The surface this binder covers on its target, the XdhC-CoxI domain-containing protein from Clostridia, combines a helix with the edge of a strand. The helix offers the target's Glu57, Tyr58, Ile61, Gln62 and Thr66. The strand offers Gly45, Asn46, Ile47 and Met48, much of it through exposed backbone. Ser55 and Asp82 sit at one margin, and Met1 and Glu4 at another.

The binder is a nanobody, and both chains are numbered sequentially as shown, not by an antibody scheme. Everything here is computed: a model's scoring of predicted structures, not a lab assay, decides how each variant fares.

Target sequence: MTAEIIQTILDALRNRRKVALVTLCSTDGSTPRKAGAKMLVFPEGNIMGTIGGGSLEYQAIQKALTVLDTGQAVYCTCNLDDLGMVCGGRGTVYIECFGGEI

Starting binder: QVQLQESGGGLVQAGSSLRLACAATGSTFSDYDMGWYRQAPGKQRGMVAIITTDGKLYYADSVKGRFTISRDNAKNTVYLQMNSLKPEDTATYYCHARLRRLEGGIVYGHQYWGQGTQVTVSS

This is the structural model for those sequences.
Amino acid sequence: MTAEIIQTILDALRNRRKVALVTLCSTDGSTPRKAGAKMLVFPEGNIMGTIGGGSLEYQAIQKALTVLDTGQAVYCTCNLDDLGMVCGGRGTVYIECFGGEI
Amino acid sequence: QVQLQESGGGLVQAGSSLRLACAATGSTFSDYDMGWYRQAPGKQRGMVAIITTDGKLYYADSVKGRFTISRDNAKNTVYLQMNSLKPEDTATYYCHARLRRLEGGIVYGHQYWGQGTQVTVSS
């Protein structure tokens, strides 16, 4: 739920902790989640929320950990080339870092 | 809370095969997405292979066709069969587990790591 994600971001800013917010911007093909889905990635790699699982989510987590290191937001397209998938596709995510600043 | 212990690493020559195993204790193994990650010195830790709770498989492009992930829920063990090994596969290999739980309408995903096992591939 979006309210809990927003509250967690506010807590991170208050405590000067870093957190990355992943937002699903668009999908091409079949996905279990619609555009606008949100997920937080913490520096240790734990997550809150989901953007639909699968290869897209695992790739997004990897990129979010990089964003936590660099502080630089990224807009990226990830391929959904999963074994066992009937249809392929692509997902576009926006990943931004919150916290860690004065 | 799951605890993970890798085994099966070693020094092998290019073209050889090696099988890694990761034993899990302390929780219901079948609830976890399991995976293997690797890290060479000076590089970021990267995904190698994932097997989900419902059996879907994901591989890094660099290992597709050479590596196979599998799981045995009765033995609480995940495996990585590594064939046609190359010097660039040299890394510390880490077992990874992720538990997703729905709590108050929000999915939480907690991750756990093993201590790692070294794989060295000489030419």

In the starting model, the binder's CDR3 runs along the strand, while CDR1, CDR2 and part of the framework cover the helix. Each round edits the best design so far, which I call the reference.

### Round 1: threonine 28 to serine, glutamine 111 to serine

With both edits in place, the binder's predicted affinity for the target increases plainly, so this double variant becomes the reference. Position 28, in CDR1, has no steady target contact before or after. Position 111, late in CDR3, lies against the strand. Glutamine's side chain hydrogen-bonds to the backbone of the target's Glu44; serine's bonds to the backbone of Gly45 instead. The binder's own backbone at 111 holds Asn46 in both models. A shorter polar side chain probably suits this close approach to the strand, though the edits aren't tested separately.

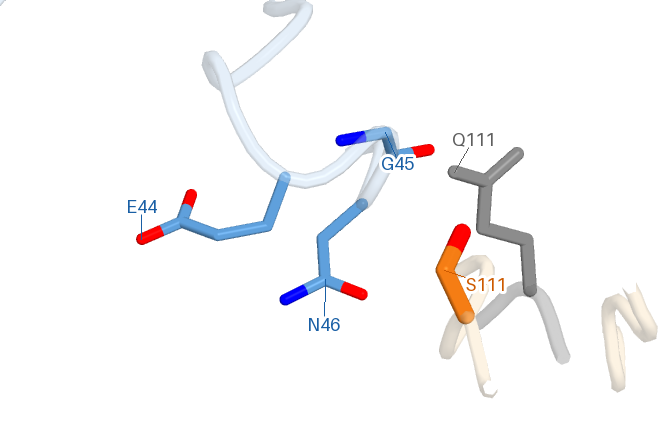
Glutamine 111 to serine, with the old side chain in gray, the new one in orange and the target's Glu44, Gly45 and Asn46 in blue. Throughout, dashed lines are the polar contacts of just the one model drawn; some don't hold up in repeat predictions, and the text doesn't count them.

### Round 2: histidine 110 to lysine

Histidine 110 to lysine, binder against the target: no predicted change from the reference, which stays as it is. This CDR3 residue sits at the fringe of the contact, making only marginal contact with the target's Asn46 as histidine and again as lysine. With so little touching the target, the side chain's identity probably matters little here.

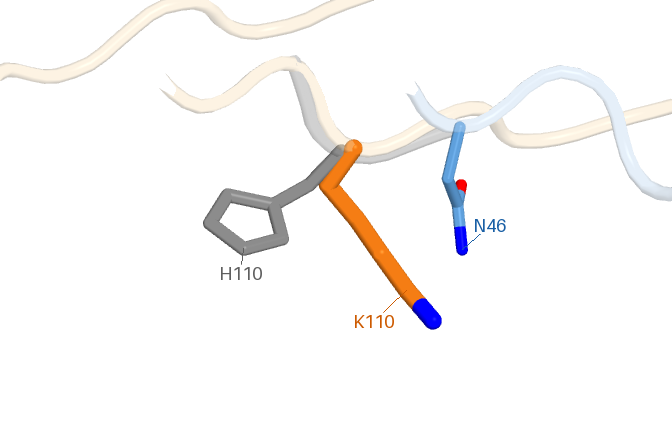
Histidine 110 to lysine, shown with the target's Asn46.

### Round 3: glycine 109 to alanine, serine 111 to alanine

This pair of edits compromises predicted affinity for the target, a plain loss, and the reference stands. Both positions lie in the CDR3 stretch along the strand. Alanine 109 keeps the backbone-to-backbone hydrogen bond with the target's Ile47 and adds some packing on it. Alanine 111 keeps its backbone bond to Asn46 but loses the side-chain bond to the backbone of Gly45. Alanine has no polar group to replace serine's hydroxyl, which may explain the drop, but the change at 109 could contribute too.

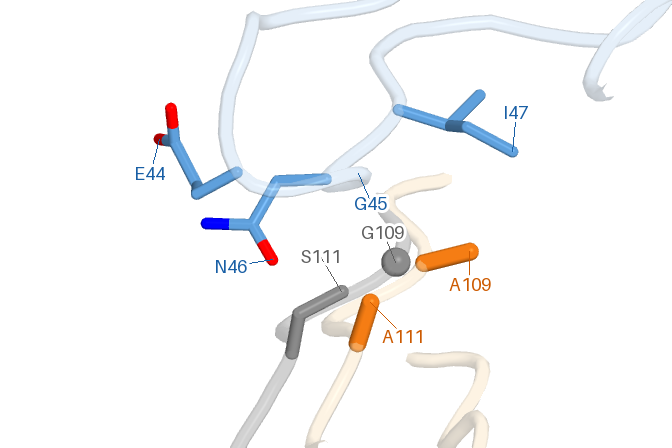
Serine 111 to alanine and glycine 109 to alanine, with the target's Glu44, Gly45, Asn46 and Ile47.

### Round 4: tyrosine 58 to histidine, tyrosine 108 to aspartate

The double variant's predicted affinity for the target decreases sharply, and neither edit is carried forward. In the reference, the binder's Tyr58, in CDR2, packs against the target's Ser55 and Tyr58, while the binder's Tyr108, in CDR3, packs on Met48. The model settles on no reliable placement for the variant, so there are no new contacts to compare. Putting a charged aspartate where an aromatic ring met greasy Met48 is a likely problem, but the histidine can't be ruled out.

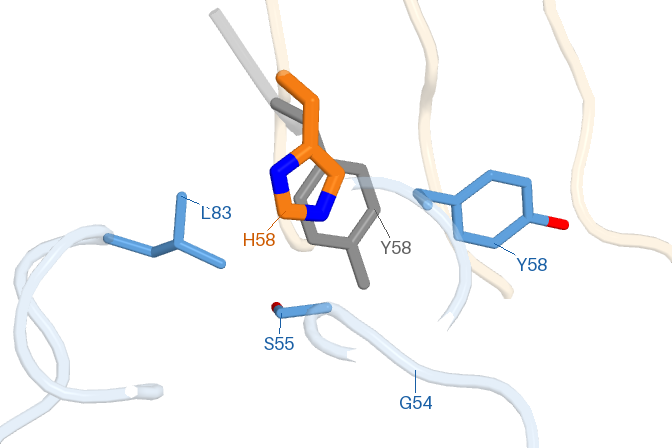
Tyrosine 58 to histidine, with the target's Gly54, Ser55, Tyr58 and Leu83.

### Round 5: arginine 100 to alanine, isoleucine 106 to arginine

Arginine 100 to alanine with isoleucine 106 to arginine, binder against the target: a large predicted regression from the reference, which is kept. Both are CDR3 positions. Arg100 forms a salt bridge with the target's Glu57, and Ile106 packs among Met1, Glu4 and Met48. The variant has no dependable predicted pose. Alanine cannot form the salt bridge, and arginine brings charge to a largely greasy contact; either could be responsible, and this round can't separate them.

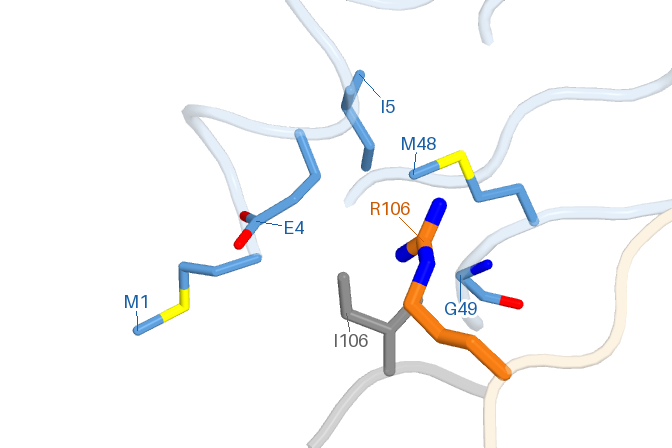
Isoleucine 106 to arginine, the variant laid onto the earlier design's pose, with the target's Met1, Glu4, Ile5, Met48 and Gly49.

### Round 6: isoleucine 50 to arginine, arginine 98 to glutamate

Together these edits severely compromise predicted affinity for the target, so the reference is unchanged. Ile50, in CDR2, packs on the target's Tyr58. Arg98, in CDR3, uses its side chain to hydrogen-bond to the backbone of Gly45. Once both are replaced, the model can't place the binder with confidence. One edit puts a charge where a greasy side chain met an aromatic ring, and the other reverses a charge. Both are plausible culprits, with nothing here to divide the blame.

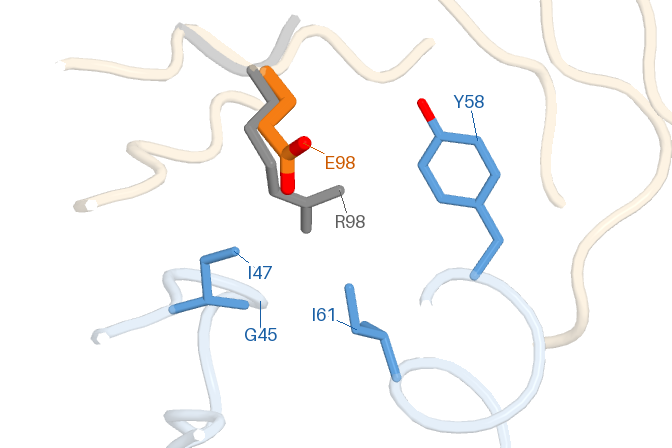
Arginine 98 to glutamate, with the target's Gly45, Ile47, Tyr58 and Ile61.

### Round 7: aspartate 33 to phenylalanine

The aspartate 33 to phenylalanine variant's affinity for the target is predicted to decrease by a large margin, and the edit is dropped. Asp33 sits in CDR1 and hydrogen-bonds to the target's Tyr58. The variant yields no trustworthy pose, so its contacts can't be read. Phenylalanine is bulky and can't hydrogen-bond through its side chain, which probably explains the loss. This edit is alone, so the result belongs to position 33.

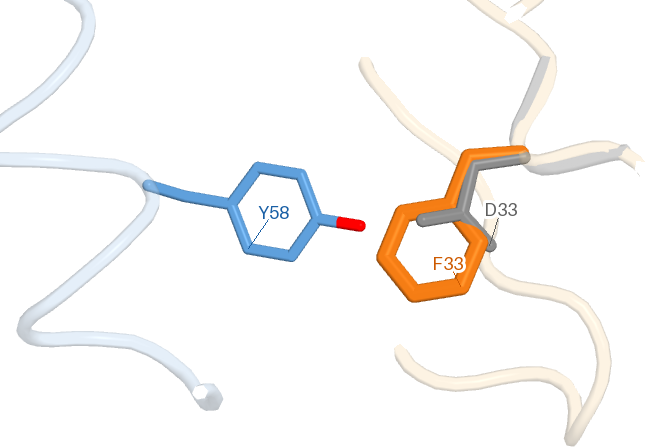
Aspartate 33 to phenylalanine, the variant laid onto the earlier design's pose, with the target's Tyr58.

### Round 8: valine 107 to isoleucine, serine 111 to glutamine

Valine 107 to isoleucine with serine 111 to glutamine, binder against the target: a plain predicted regression from the reference, which holds its place. Position 107, in CDR3, looks the same either way, with a backbone pairing to the target's Gly49 and packing on Thr50. Glutamine 111 returns to the side-chain bond with the backbone of Glu44 seen in the starting design. Elsewhere, the binder's Trp113 loses its own bond to that backbone. The longer side chain may crowd this spot, which would fit round 1, but again a second edit is present.

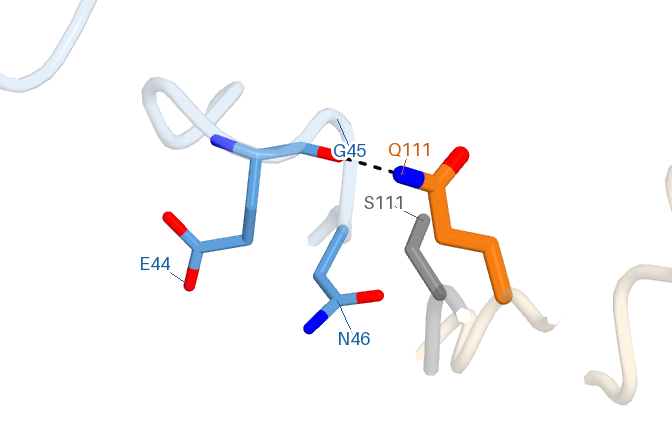
Serine 111 to glutamine, with the target's Glu44, Gly45 and Asn46.

### Round 9: serine 111 to tryptophan

This edit badly compromises the binder's predicted affinity for the target, and serine 111 stays in the reference. Tryptophan touches more of the target than serine does: Gly45, Ile47, Tyr58, Ile61 and Leu65. Yet the whole binder shifts in the model, the backbone bond from 111 to Asn46 disappears, and Arg98 loses its bond to the backbone of Gly45. The likely reason is size, with the large ring system forcing the binder out of its earlier fit. More contact isn't automatically better contact.

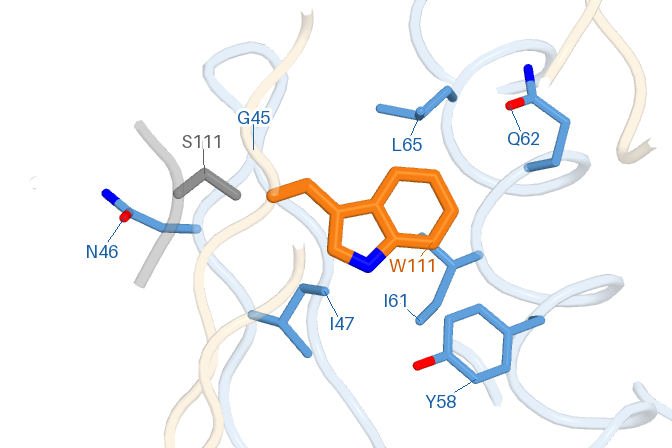
Serine 111 to tryptophan, with the target's Gly45, Asn46, Ile47, Tyr58, Ile61, Gln62 and Leu65.

### Round 10: glycine 109 to proline

The glycine 109 to proline variant's predicted affinity for the target falls steeply, leaving the reference as it was. Gly109 pairs backbone to backbone with the target's Ile47, in the middle of the CDR3 stretch along the strand. With proline there, no reliable pose emerges. Proline restricts the backbone, so it probably interferes with that pairing. As a lone edit, it puts the loss on this position.

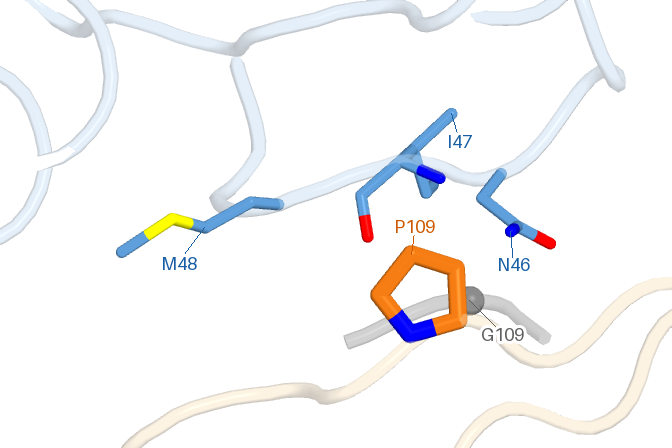
Glycine 109 to proline, the variant laid onto the earlier design's pose, with the target's Asn46, Ile47 and Met48.

### Round 11: tyrosine 58 to isoleucine

Tyrosine 58 to isoleucine, binder against the target: a plain predicted improvement on the reference, and the variant takes over that role. The binder's Tyr58, in CDR2, packs on the target's Ser55 and Tyr58. Isoleucine keeps both contacts and adds Gly54. A compact greasy side chain seems to fit this shallow margin better than a large aromatic one. The edit is alone, so the gain can be assigned to it.

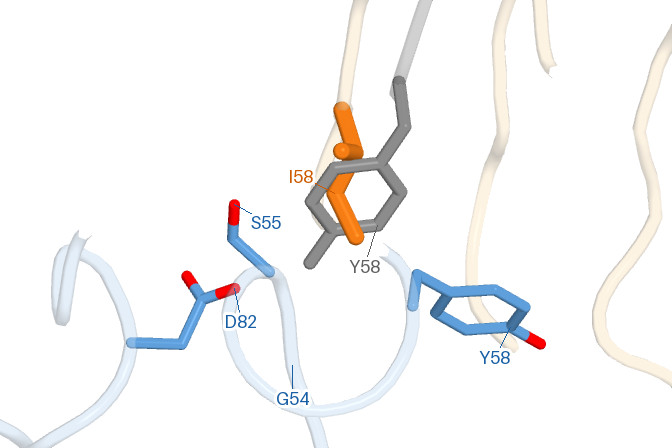
Tyrosine 58 to isoleucine, with the target's Gly54, Ser55, Tyr58 and Asp82.

### Round 12: lysine 56 to glutamate, isoleucine 58 to glutamate

These two CDR2 edits compromise predicted affinity for the target, plainly though not drastically, and the reference keeps its lysine and isoleucine. Lys56 lies at the edge of the contact, near the target's Asp82; glutamate there only grazes Gly54 and Ser55. Glutamate 58 gains a hydrogen bond to Ser55 but gives up isoleucine's packing on Gly54, Ser55 and Tyr58. One new polar bond probably doesn't repay the lost greasy contact, although the charge reversal at 56 may also count.

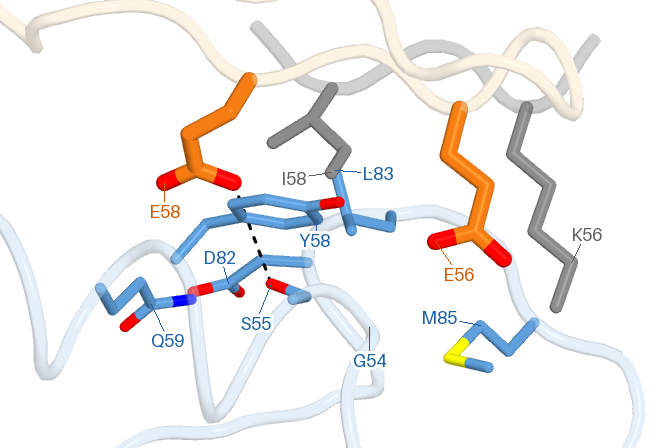
Isoleucine 58 to glutamate and lysine 56 to glutamate, with the target's Gly54, Ser55, Tyr58, Gln59, Asp82, Leu83 and Met85.

### Round 13: arginine 100 to glutamate, serine 111 to alanine

With this pair, the binder's affinity for the target is predicted to decrease greatly, and the reference remains. Arg100's salt bridge with the target's Glu57 gives way to two negative charges close together. Alanine 111 keeps the backbone bond to Asn46 and the packing on Gly45, but no longer packs on Asn46. Repulsion between the two glutamates is the likeliest reason for so large a drop, though alanine 111 comes along with it.

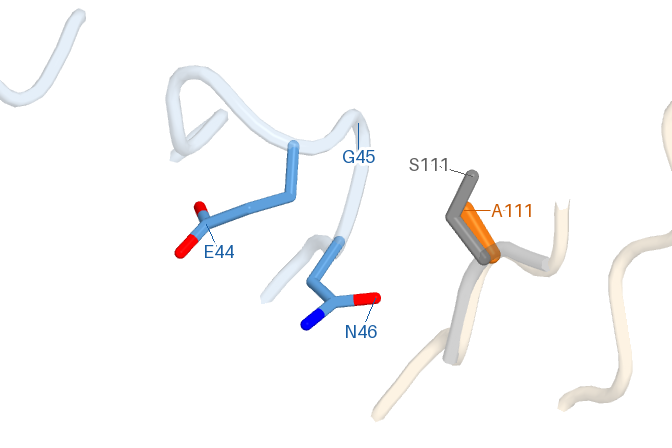
Serine 111 to alanine, with the target's Glu44, Gly45 and Asn46.

### Round 14: isoleucine 58 to valine, glycine 109 to serine

Isoleucine 58 to valine with glycine 109 to serine, binder against the target: a plain predicted regression from the reference, so both edits are left behind. Valine 58 makes only slight contact with the target's Ser55, where isoleucine packs on Gly54, Ser55 and Tyr58. Serine 109 keeps the backbone pairing with Ile47 and packs on it as well. Valine is one carbon shorter and may not reach far enough, but serine 109 could share the blame.

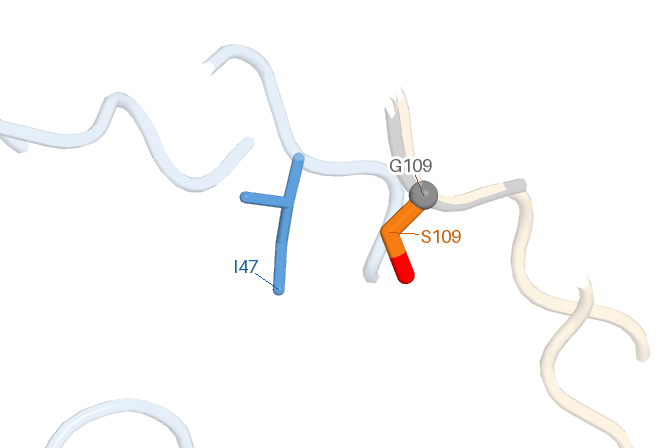
Glycine 109 to serine, with the target's Ile47.

### Round 15: leucine 57 to alanine, arginine 98 to methionine

This pair of edits boosts predicted affinity for the target by a plain margin and becomes the reference. Position 57, in CDR2, has no steady target contact before or after. At 98, in CDR3, arginine bonds to the backbone of the target's Gly45 and packs on Ile47; methionine gives up the bond and keeps the packing. Nearby, Arg100 gains a hydrogen bond to the target's Tyr58. A greasy, uncharged side chain plausibly suits Ile47, but the edits aren't separated.

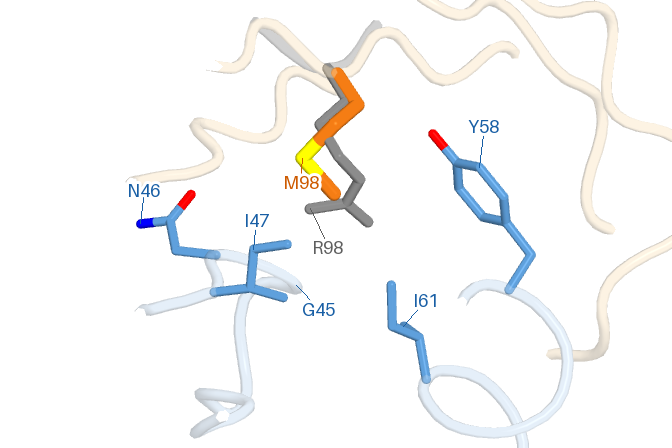
Arginine 98 to methionine, with the target's Gly45, Asn46, Ile47, Tyr58 and Ile61.

### Round 16: arginine 100 to tryptophan, glycine 105 to tryptophan

The double tryptophan variant's predicted affinity for the target decreases plainly, and the reference stays. Tryptophan 100 still hydrogen-bonds to the target's Tyr58 and packs on Ile47, Tyr58 and Ile61, but it loses the salt bridge with Glu57. Position 105, also in CDR3, goes from a faint contact with Met1 to no steady one. Tryptophan carries no charge to answer Glu57, the probable weakness here, with the caveat that glycine 105 changes too.

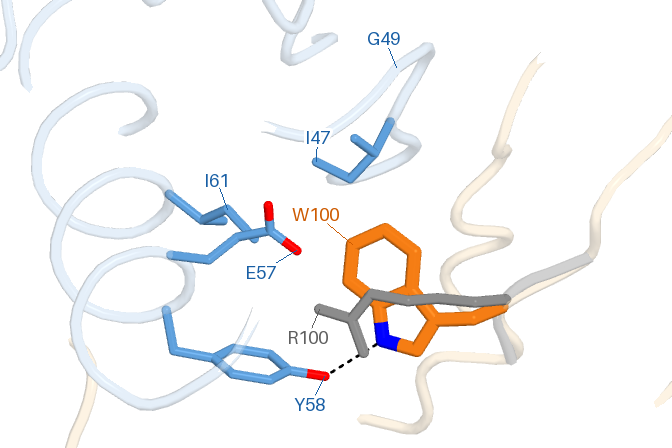
Arginine 100 to tryptophan, with the target's Ile47, Gly49, Glu57, Tyr58 and Ile61.

### The final design

The round 15 variant is the best overall, and its predicted gain over the starting design is large. It carries serine 28, alanine 57, isoleucine 58, methionine 98 and serine 111.

Final binder: QVQLQESGGGLVQAGSSLRLACAATGSSFSDYDMGWYRQAPGKQRGMVAIITTDGKAIYADSVKGRFTISRDNAKNTVYLQMNSLKPEDTATYYCHAMLRRLEGGIVYGHSYWGQGTQVTVSS

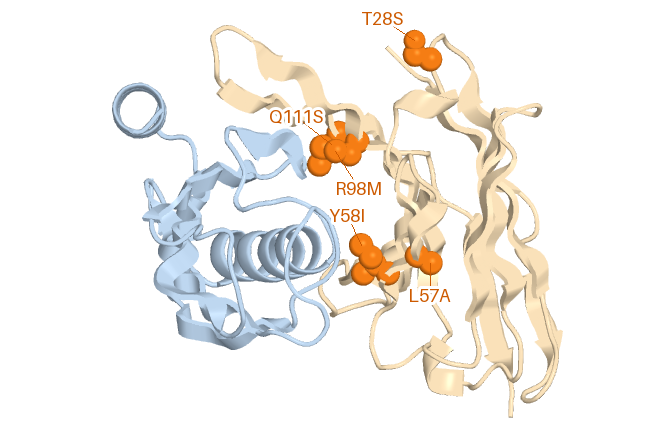
The whole final complex, with the target in pale blue, the binder in pale orange and the side chains that differ from the start as orange spheres.

### What this target wants from a binder

The predictions favor a CDR3 that lies along the target's strand, with positions 107, 109 and 111 pairing through their backbones. Keep glycine at 109: proline alone is very costly, while alanine and serine appear only in losing pairs. At 111, favor small, polar serine. Tryptophan alone fares far worse, and the paired results lean against glutamine and alanine.

Against the helix, the predictions favor arginine at 100, facing Glu57; alanine, glutamate and tryptophan all appear in losing pairs. Aspartate 33 should stay, at least in preference to phenylalanine. At 58, isoleucine beats tyrosine directly, while valine and glutamate do worse in company with other edits.

Greasy side chains look best at 50, 98 and 106, and the aromatic tyrosine at 108 is worth keeping, though all of that evidence comes from paired edits. Avoid negative charge near Glu57, and don't add bulk beside the strand just to gain contacts. Position 110 tolerates lysine, so it's a sensible place for changes made for other reasons.